# Editing a nanobody against a glyoxalase-like protein

A glycine near the end of a helix is the most distinctive residue of this site. With no side chain, it leaves the backbone open to an approaching loop. It belongs to our target, a glyoxalase-like domain-containing protein, and our binder is a 123-residue nanobody.

The target sequence: MTSRVRTVTFDARDPYALAGFWLQVFDVQRPSDDEPDDPYAAVVTESVTLLFERNGDDKVAKNRVHLDLEPDVPRDEEVDRLLGLGATVAHDRREPDGTGFVVMLDPEGNEFCVLRSAAERAATS

The starting nanobody: QVQLQESGGGLVQAGSSLRLACAATGSTFSFNSMGWYRQAPGKQRGMVAIIGIKGGTLYADSVKGRFTISRDNAKNTVYLQMNSLKPEDTATYYCHALLLRRGGLGNTTSYYWGQGTQVTVSS

Every structure here is computed, and every verdict on binding is a prediction from a modelled interface, not a measurement. Numbering runs sequentially along each chain, with no antibody scheme.

That glycine is the target's Gly84. The binder's CDR1 and CDR2 loops meet its helix around Asp80 and Leu83, CDR2 continues toward Asp92 and Arg94, and CDR3 reaches Leu85 and Asp27. Edits always change the binder, and we compare each candidate with the parent, the best design so far.

## Arg102→Asn/Tyr111→Pro

In CDR3, Arg102 grazes the target's Gln29 and Tyr111 hydrogen-bonds to its Glu77. Is it true that Arg102→Asn/Tyr111→Pro changes predicted binding very little?

No, predicted binding deteriorates sharply, and the candidate cannot be placed reliably. Proline removes the hydroxyl and constrains the backbone, while asparagine lacks arginine's reach. Either could be responsible.

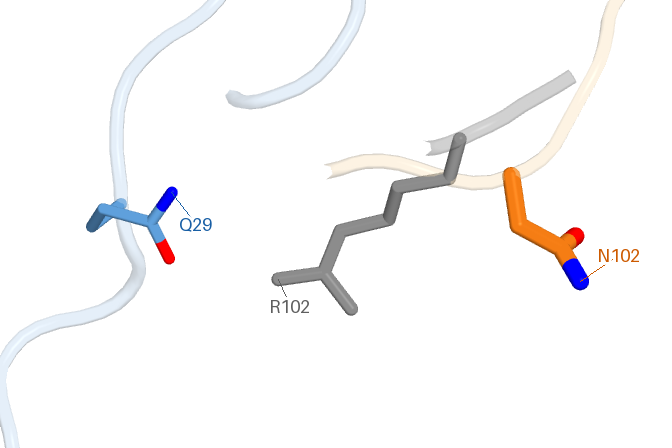
Arg102→Asn near the target's Gln29, overlaid on the parent's pose, with the old side chain gray, the new one orange and target residues blue. These views use one predicted model apiece and draw its polar contacts as dashes; the text counts only contacts that most of the models share.

## Leu100→Ile/Asn107→Leu

CDR3's Leu100 rests against the target's Arg81 and Leu85, and Asn107 hydrogen-bonds to its Asp27. Assume we introduce Leu100→Ile/Asn107→Leu. Is binding predicted to drop?

Yes, steeply, and no dependable pose emerges. Leucine may be a poor neighbour for an aspartate, but this pair alone cannot separate the edits.

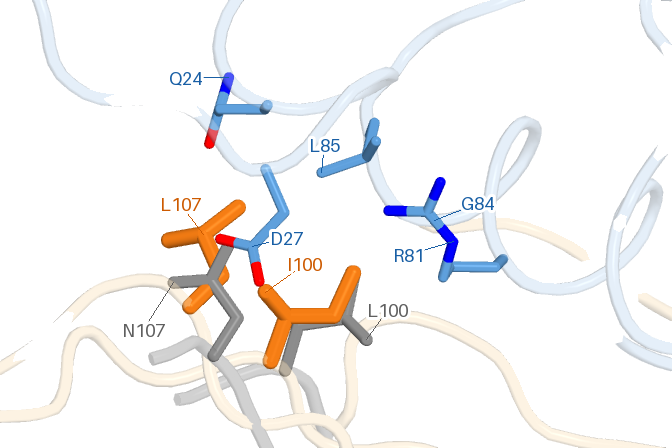
Leu100→Ile/Asn107→Leu with the target's Asp27, Arg81 and Leu85.

## Phe29→Leu

Phe29, in CDR1, has no lasting contact with the target. Is predicted binding worse or better with Phe29→Leu?

Much worse. Leucine makes no lasting contact either, so the contacts offer no explanation. Perhaps the ring supports CDR1 from within.

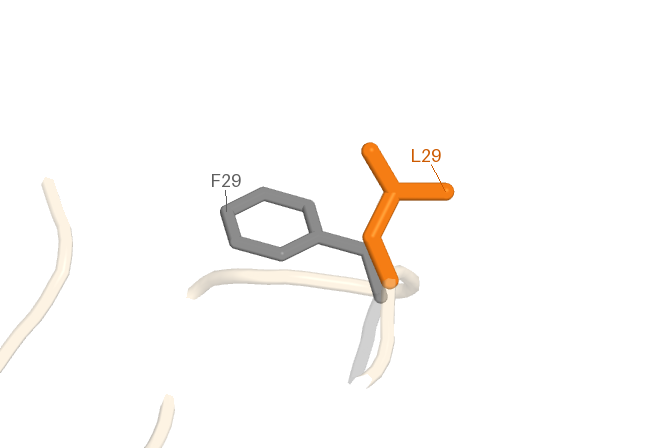
Phe29→Leu, with the parent overlaid on the new pose and no target residue near enough to draw.

## Arg102→Phe/Tyr111→Asp

The parent still has Arg102 brushing the target's Gln29 and Tyr111 bonded to its Glu77. Does Arg102→Phe/Tyr111→Asp hurt binding?

Yes, it is predicted to hurt badly. Phe102 lies against the target's Gln24, while Asp111 finds no regular partner. Trading a hydrogen-bond donor for a negative charge near Glu77 could be costly, as could losing the arginine.

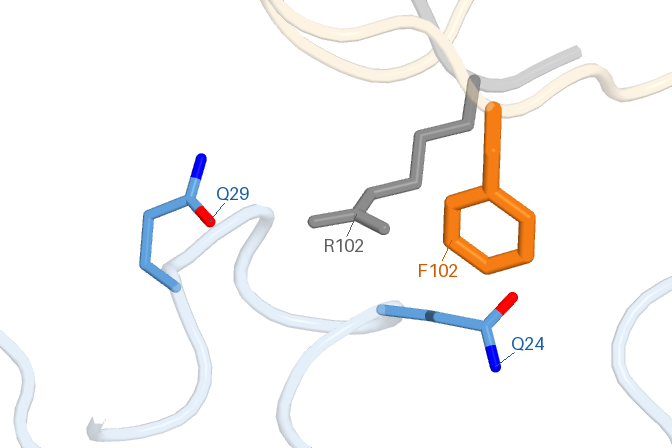
Arg102→Phe with the target's Gln24 and Gln29.

## Gly56→Arg

Gly56, in CDR2, just skims the target's Leu83 and Thr88. Could Gly56→Arg boost affinity?

No, predicted affinity falls far, and the binder's placement becomes uncertain. There may be no room for arginine, or the loop may need glycine's freedom to turn.

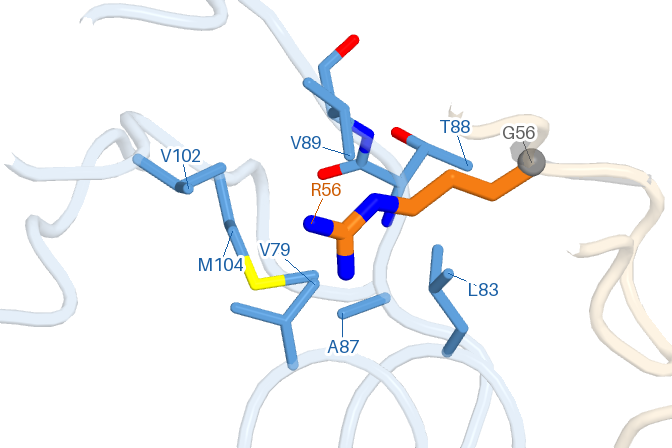
Gly56→Arg overlaid on the parent's pose, near the target's Leu83, Thr88 and Val89.

## Asn32→Gly/Leu100→Tyr

CDR1's Asn32 sits against the target's Gly84 and hydrogen-bonds to its backbone, while Leu100 meets Arg81 and Leu85. Does Asn32→Gly/Leu100→Tyr gain or lose affinity?

It loses a great deal of predicted affinity, with no trustworthy pose. One edit strips a side chain and the other adds a bulky ring, so both could disturb the fit around the helix end.

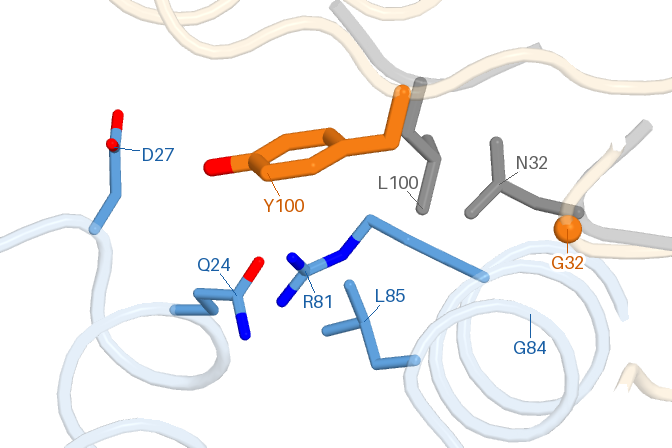
Asn32→Gly/Leu100→Tyr with the target's Arg81, Gly84 and Leu85.

## Gly56→Glu/Tyr59→Phe

In CDR2, Gly56 lies at the edge of the target's Leu83 and Thr88, and Tyr59 makes a backbone hydrogen bond to its Arg94. Would you expect Gly56→Glu/Tyr59→Phe to leave binding much as it is?

Predicted binding deteriorates greatly, and the complex is not modelled with confidence. Phenylalanine could still make a backbone bond, so suspicion leans toward position 56, where long side chains of either charge have now accompanied a loss.

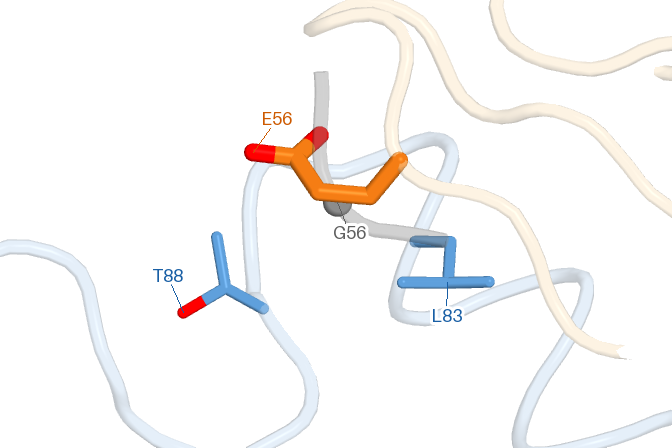
Gly56→Glu beside the target's Leu83 and Thr88.

## Leu100→Ile

Leu100 leans on the target's Arg81 and Leu85. Assume we make Leu100→Ile alone. Is binding predicted to drop?

No, it is predicted to rise, and this candidate becomes the parent. Ile100 keeps Leu85 but lets go of Arg81. Branching nearer the backbone may suit that hydrophobic spot or steady CDR3. The earlier paired loss now points to Asn107→Leu, at least in that combination.

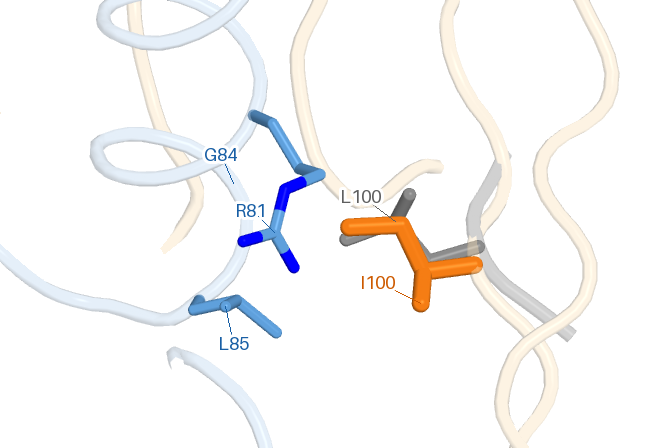
Leu100→Ile with the target's Arg81, Gly84 and Leu85.

## Ile100→Val

The parent's Ile100 rests on the target's Leu85. Is predicted binding worse or better with Ile100→Val?

Far worse. Valine still touches Leu85, and the binder's His96 gains a hydrogen bond to the target's Asp80, but Arg102 loses the contact with Gln24 that it makes in this parent. Valine branches like isoleucine, so the missing carbon probably matters, perhaps for positioning the loop.

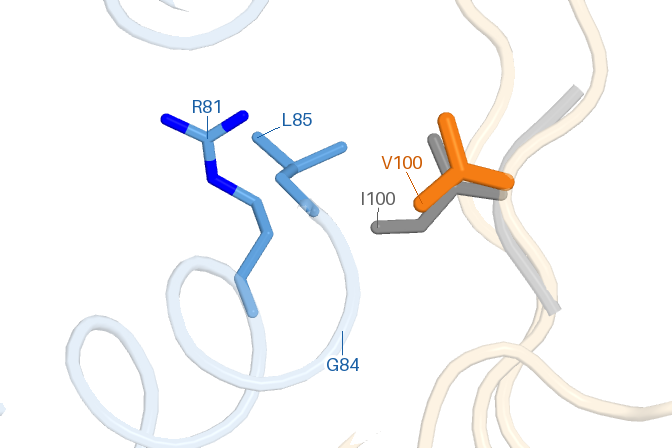
Ile100→Val with the target's Arg81, Gly84 and Leu85.

## Lys54→Ala/Gly104→Ala

CDR2's Lys54 lies against the target's Gly86, and CDR3's Gly104 makes a backbone hydrogen bond to its Gln29. Does Lys54→Ala/Gly104→Ala hurt binding?

No, it is predicted to help, and both edits carry into the new parent. The alanines keep those contacts, though the binder's Ile53 stops resting on Gly84. Trimming a flexible lysine or stiffening a glycine might lower the cost of ordering a loop, but neither edit can take the credit alone.

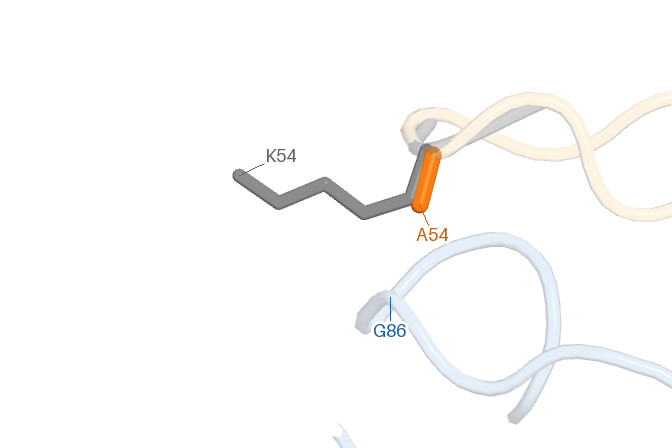
Lys54→Ala beside the target's Gly86.

## Asn32→Ile/Asn107→Phe

Asn32 touches and hydrogen-bonds to the target's Gly84, while Asn107 now lies against Asp27 and bonds to it through the backbone. Could Asn32→Ile/Asn107→Phe strengthen binding?

No, predicted binding is greatly reduced, and no reliable pose is found. Both edits put hydrophobic bulk beside polar groups, which may crowd them or deprive them of water.

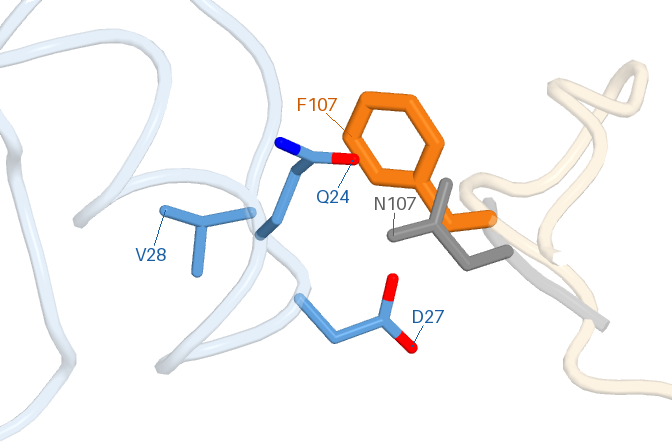
Asn107→Phe with the target's Gln24, Asp27 and Val28.

## Tyr59→Ser

Tyr59 holds the target's Arg94 through a backbone hydrogen bond. Does Tyr59→Ser gain or lose affinity?

Neither: predicted affinity is about the same, and the parent stays. Serine makes the same bond, which suggests that the ring contributes little.

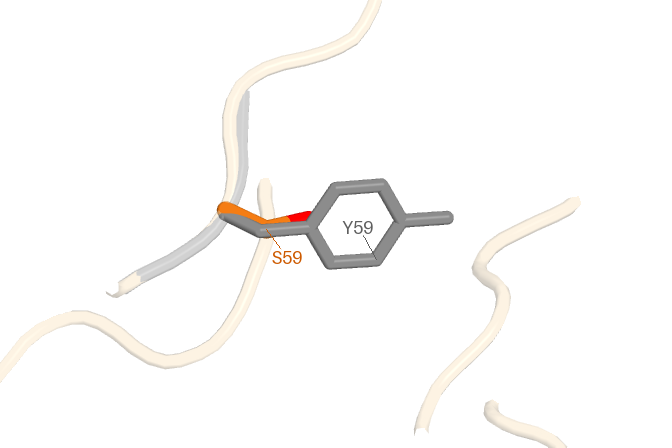
Tyr59→Ser, with no target residue close enough to be shown.

## Asn32→Ser

Asn32 covers the target's Gly84 and bonds to its backbone. Is it true that Asn32→Ser changes predicted binding very little?

It is true, and we keep the parent. Serine still touches Gly84 but loses the hydrogen bond, while the binder's Leu98 and Ile100 gain contact with Asp80 and Arg81, respectively. The bond is either modest in value or offset by that packing.

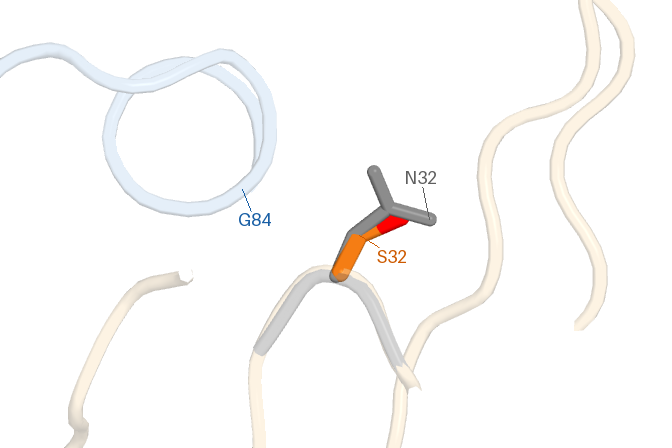
Asn32→Ser against the target's Gly84.

## Ser33→Asn/Tyr111→Pro

CDR1's Ser33 hydrogen-bonds to the target's Asp80, and Tyr111 has no persistent contact in this parent. Assume we introduce Ser33→Asn/Tyr111→Pro. Is binding predicted to drop?

Yes, heavily. The binder adopts another pose, with Asn33 bonding to the backbone of the target's Leu83 and Ala87 and Pro111 making no regular contact. Asparagine may be too long for serine's place, although proline could also distort the base of CDR3.

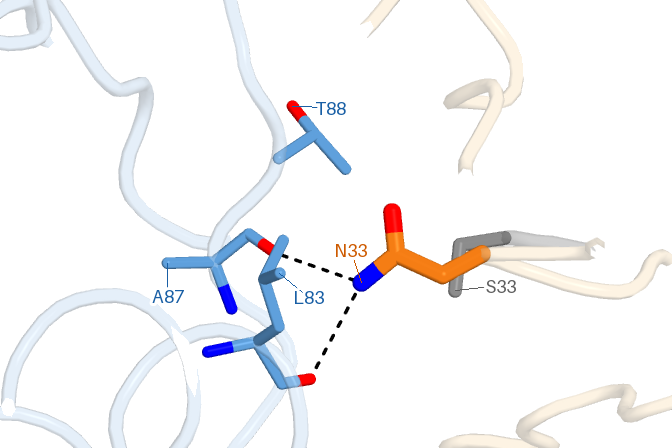
Ser33→Asn with the target's Leu83, Ala87 and Thr88, the parent overlaid on the new pose.

## Ala54→Ile/Leu98→Pro

Ala54 sits against the target's Gly86, and CDR3's Leu98 lightly brushes Asp80 and Arg81. Is predicted binding worse or better with Ala54→Ile/Leu98→Pro?

Much worse, and the binder docks elsewhere. Ile54 touches the target's Asp57 and makes a backbone hydrogen bond to it, while Pro98 grazes Tyr40 and Glu53. Size alone is an unlikely cause, since position 54 accommodated lysine. Isoleucine's branching or proline's backbone constraint could reshape a loop.

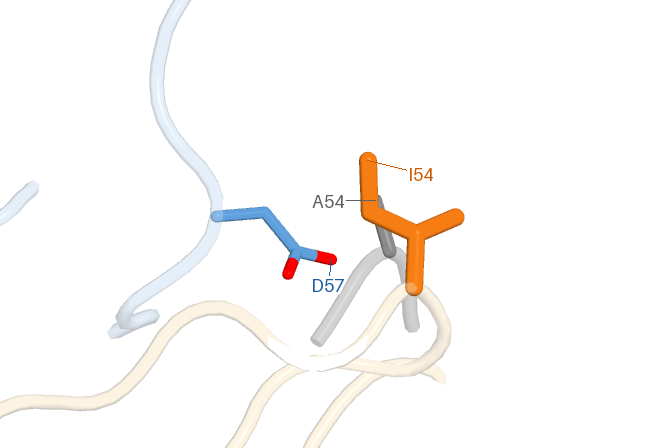
Ala54→Ile beside the target's Asp57, with the parent overlaid on the new pose.

## Gly52→Glu

Gly52, in CDR2, only just reaches the target's Leu83 and Gly84. Does Gly52→Glu hurt binding?

Yes, severely by prediction, leaving no convincing pose. Glutamate probably crowds the helix, and it would bring a negative charge near the target's Asp80.

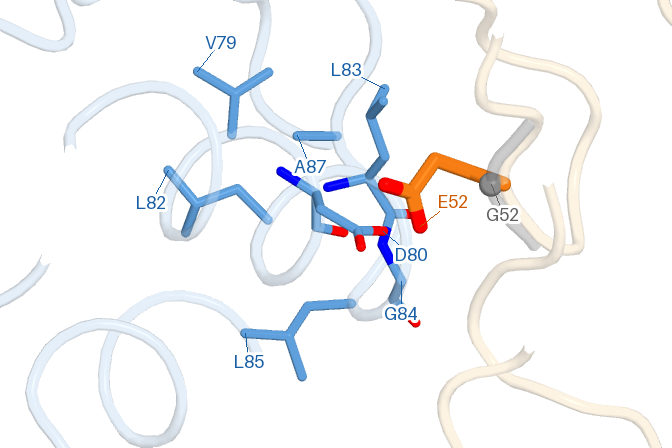
Gly52→Glu overlaid on the parent's pose, near the target's Asp80, Leu83 and Gly84.

## Leu58→Ile/Ile100→Tyr

CDR2's Leu58 contacts the target's Val79, Asp92 and Arg94, and Ile100 meets its Leu85. Could Leu58→Ile/Ile100→Tyr boost affinity?

No, predicted affinity falls, though less drastically than in the other losses. Ile58 leaves Asp92 and adds Leu83, Val89 and Val102 of the target, Tyr100 adds Gln24, and the binder's Met47 reaches Asp76. Yet Asn107 loses its backbone bond to Asp27. The ring may displace CDR3, though we cannot separate the edits. Wider contact need not mean better predicted binding.

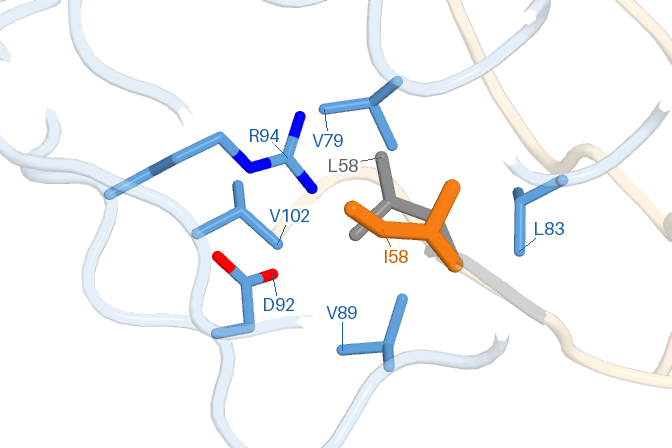
Leu58→Ile with the target's Val79, Leu83, Val89, Asp92 and Arg94.

## What this target wants

The best design carries Lys54→Ala/Leu100→Ile/Gly104→Ala. It is predicted to bind far better than the start, with a confidently modelled interface.

Its sequence: QVQLQESGGGLVQAGSSLRLACAATGSTFSFNSMGWYRQAPGKQRGMVAIIGIAGGTLYADSVKGRFTISRDNAKNTVYLQMNSLKPEDTATYYCHALLIRRGALGNTTSYYWGQGTQVTVSS

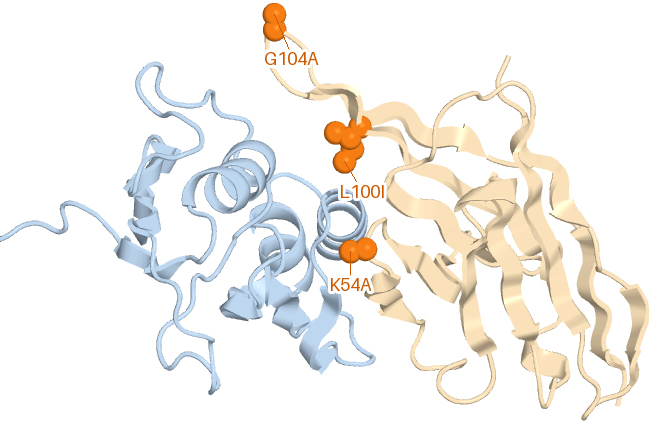
The final complex, with the target pale blue, the binder pale orange and side chains that differ from the start as orange spheres.

The predictions favor a close fit around the target's helix. The binder's Ser33 hydrogen-bonds to Asp80, Ile50 covers Asp80 and Leu83, and Ile53 pairs backbone to backbone with Leu83. A small polar residue at 32, asparagine or serine, suits Gly84, and alanine at 54 suffices against Gly86. At 100, facing Leu85, isoleucine is preferred to leucine and strongly to valine.

On one flank, the binder's Leu58 lies across Val79, Asp92 and Arg94, and framework Lys64 forms a salt bridge with Asp92 despite the nearby positive charge of Arg94. Position 59 holds Arg94 by backbone and accepts tyrosine or serine. On the other flank, Arg102 rests against Gln24, while Ala104 and Asn107 make backbone bonds to Gln29 and Asp27.

The predictions also favor keeping the binder's Gly52, Gly56 and Phe29, however little they touch the target. On evidence from paired edits only, they discourage hydrophobic residues at 107, tyrosine at 100, and proline at 98 or 111.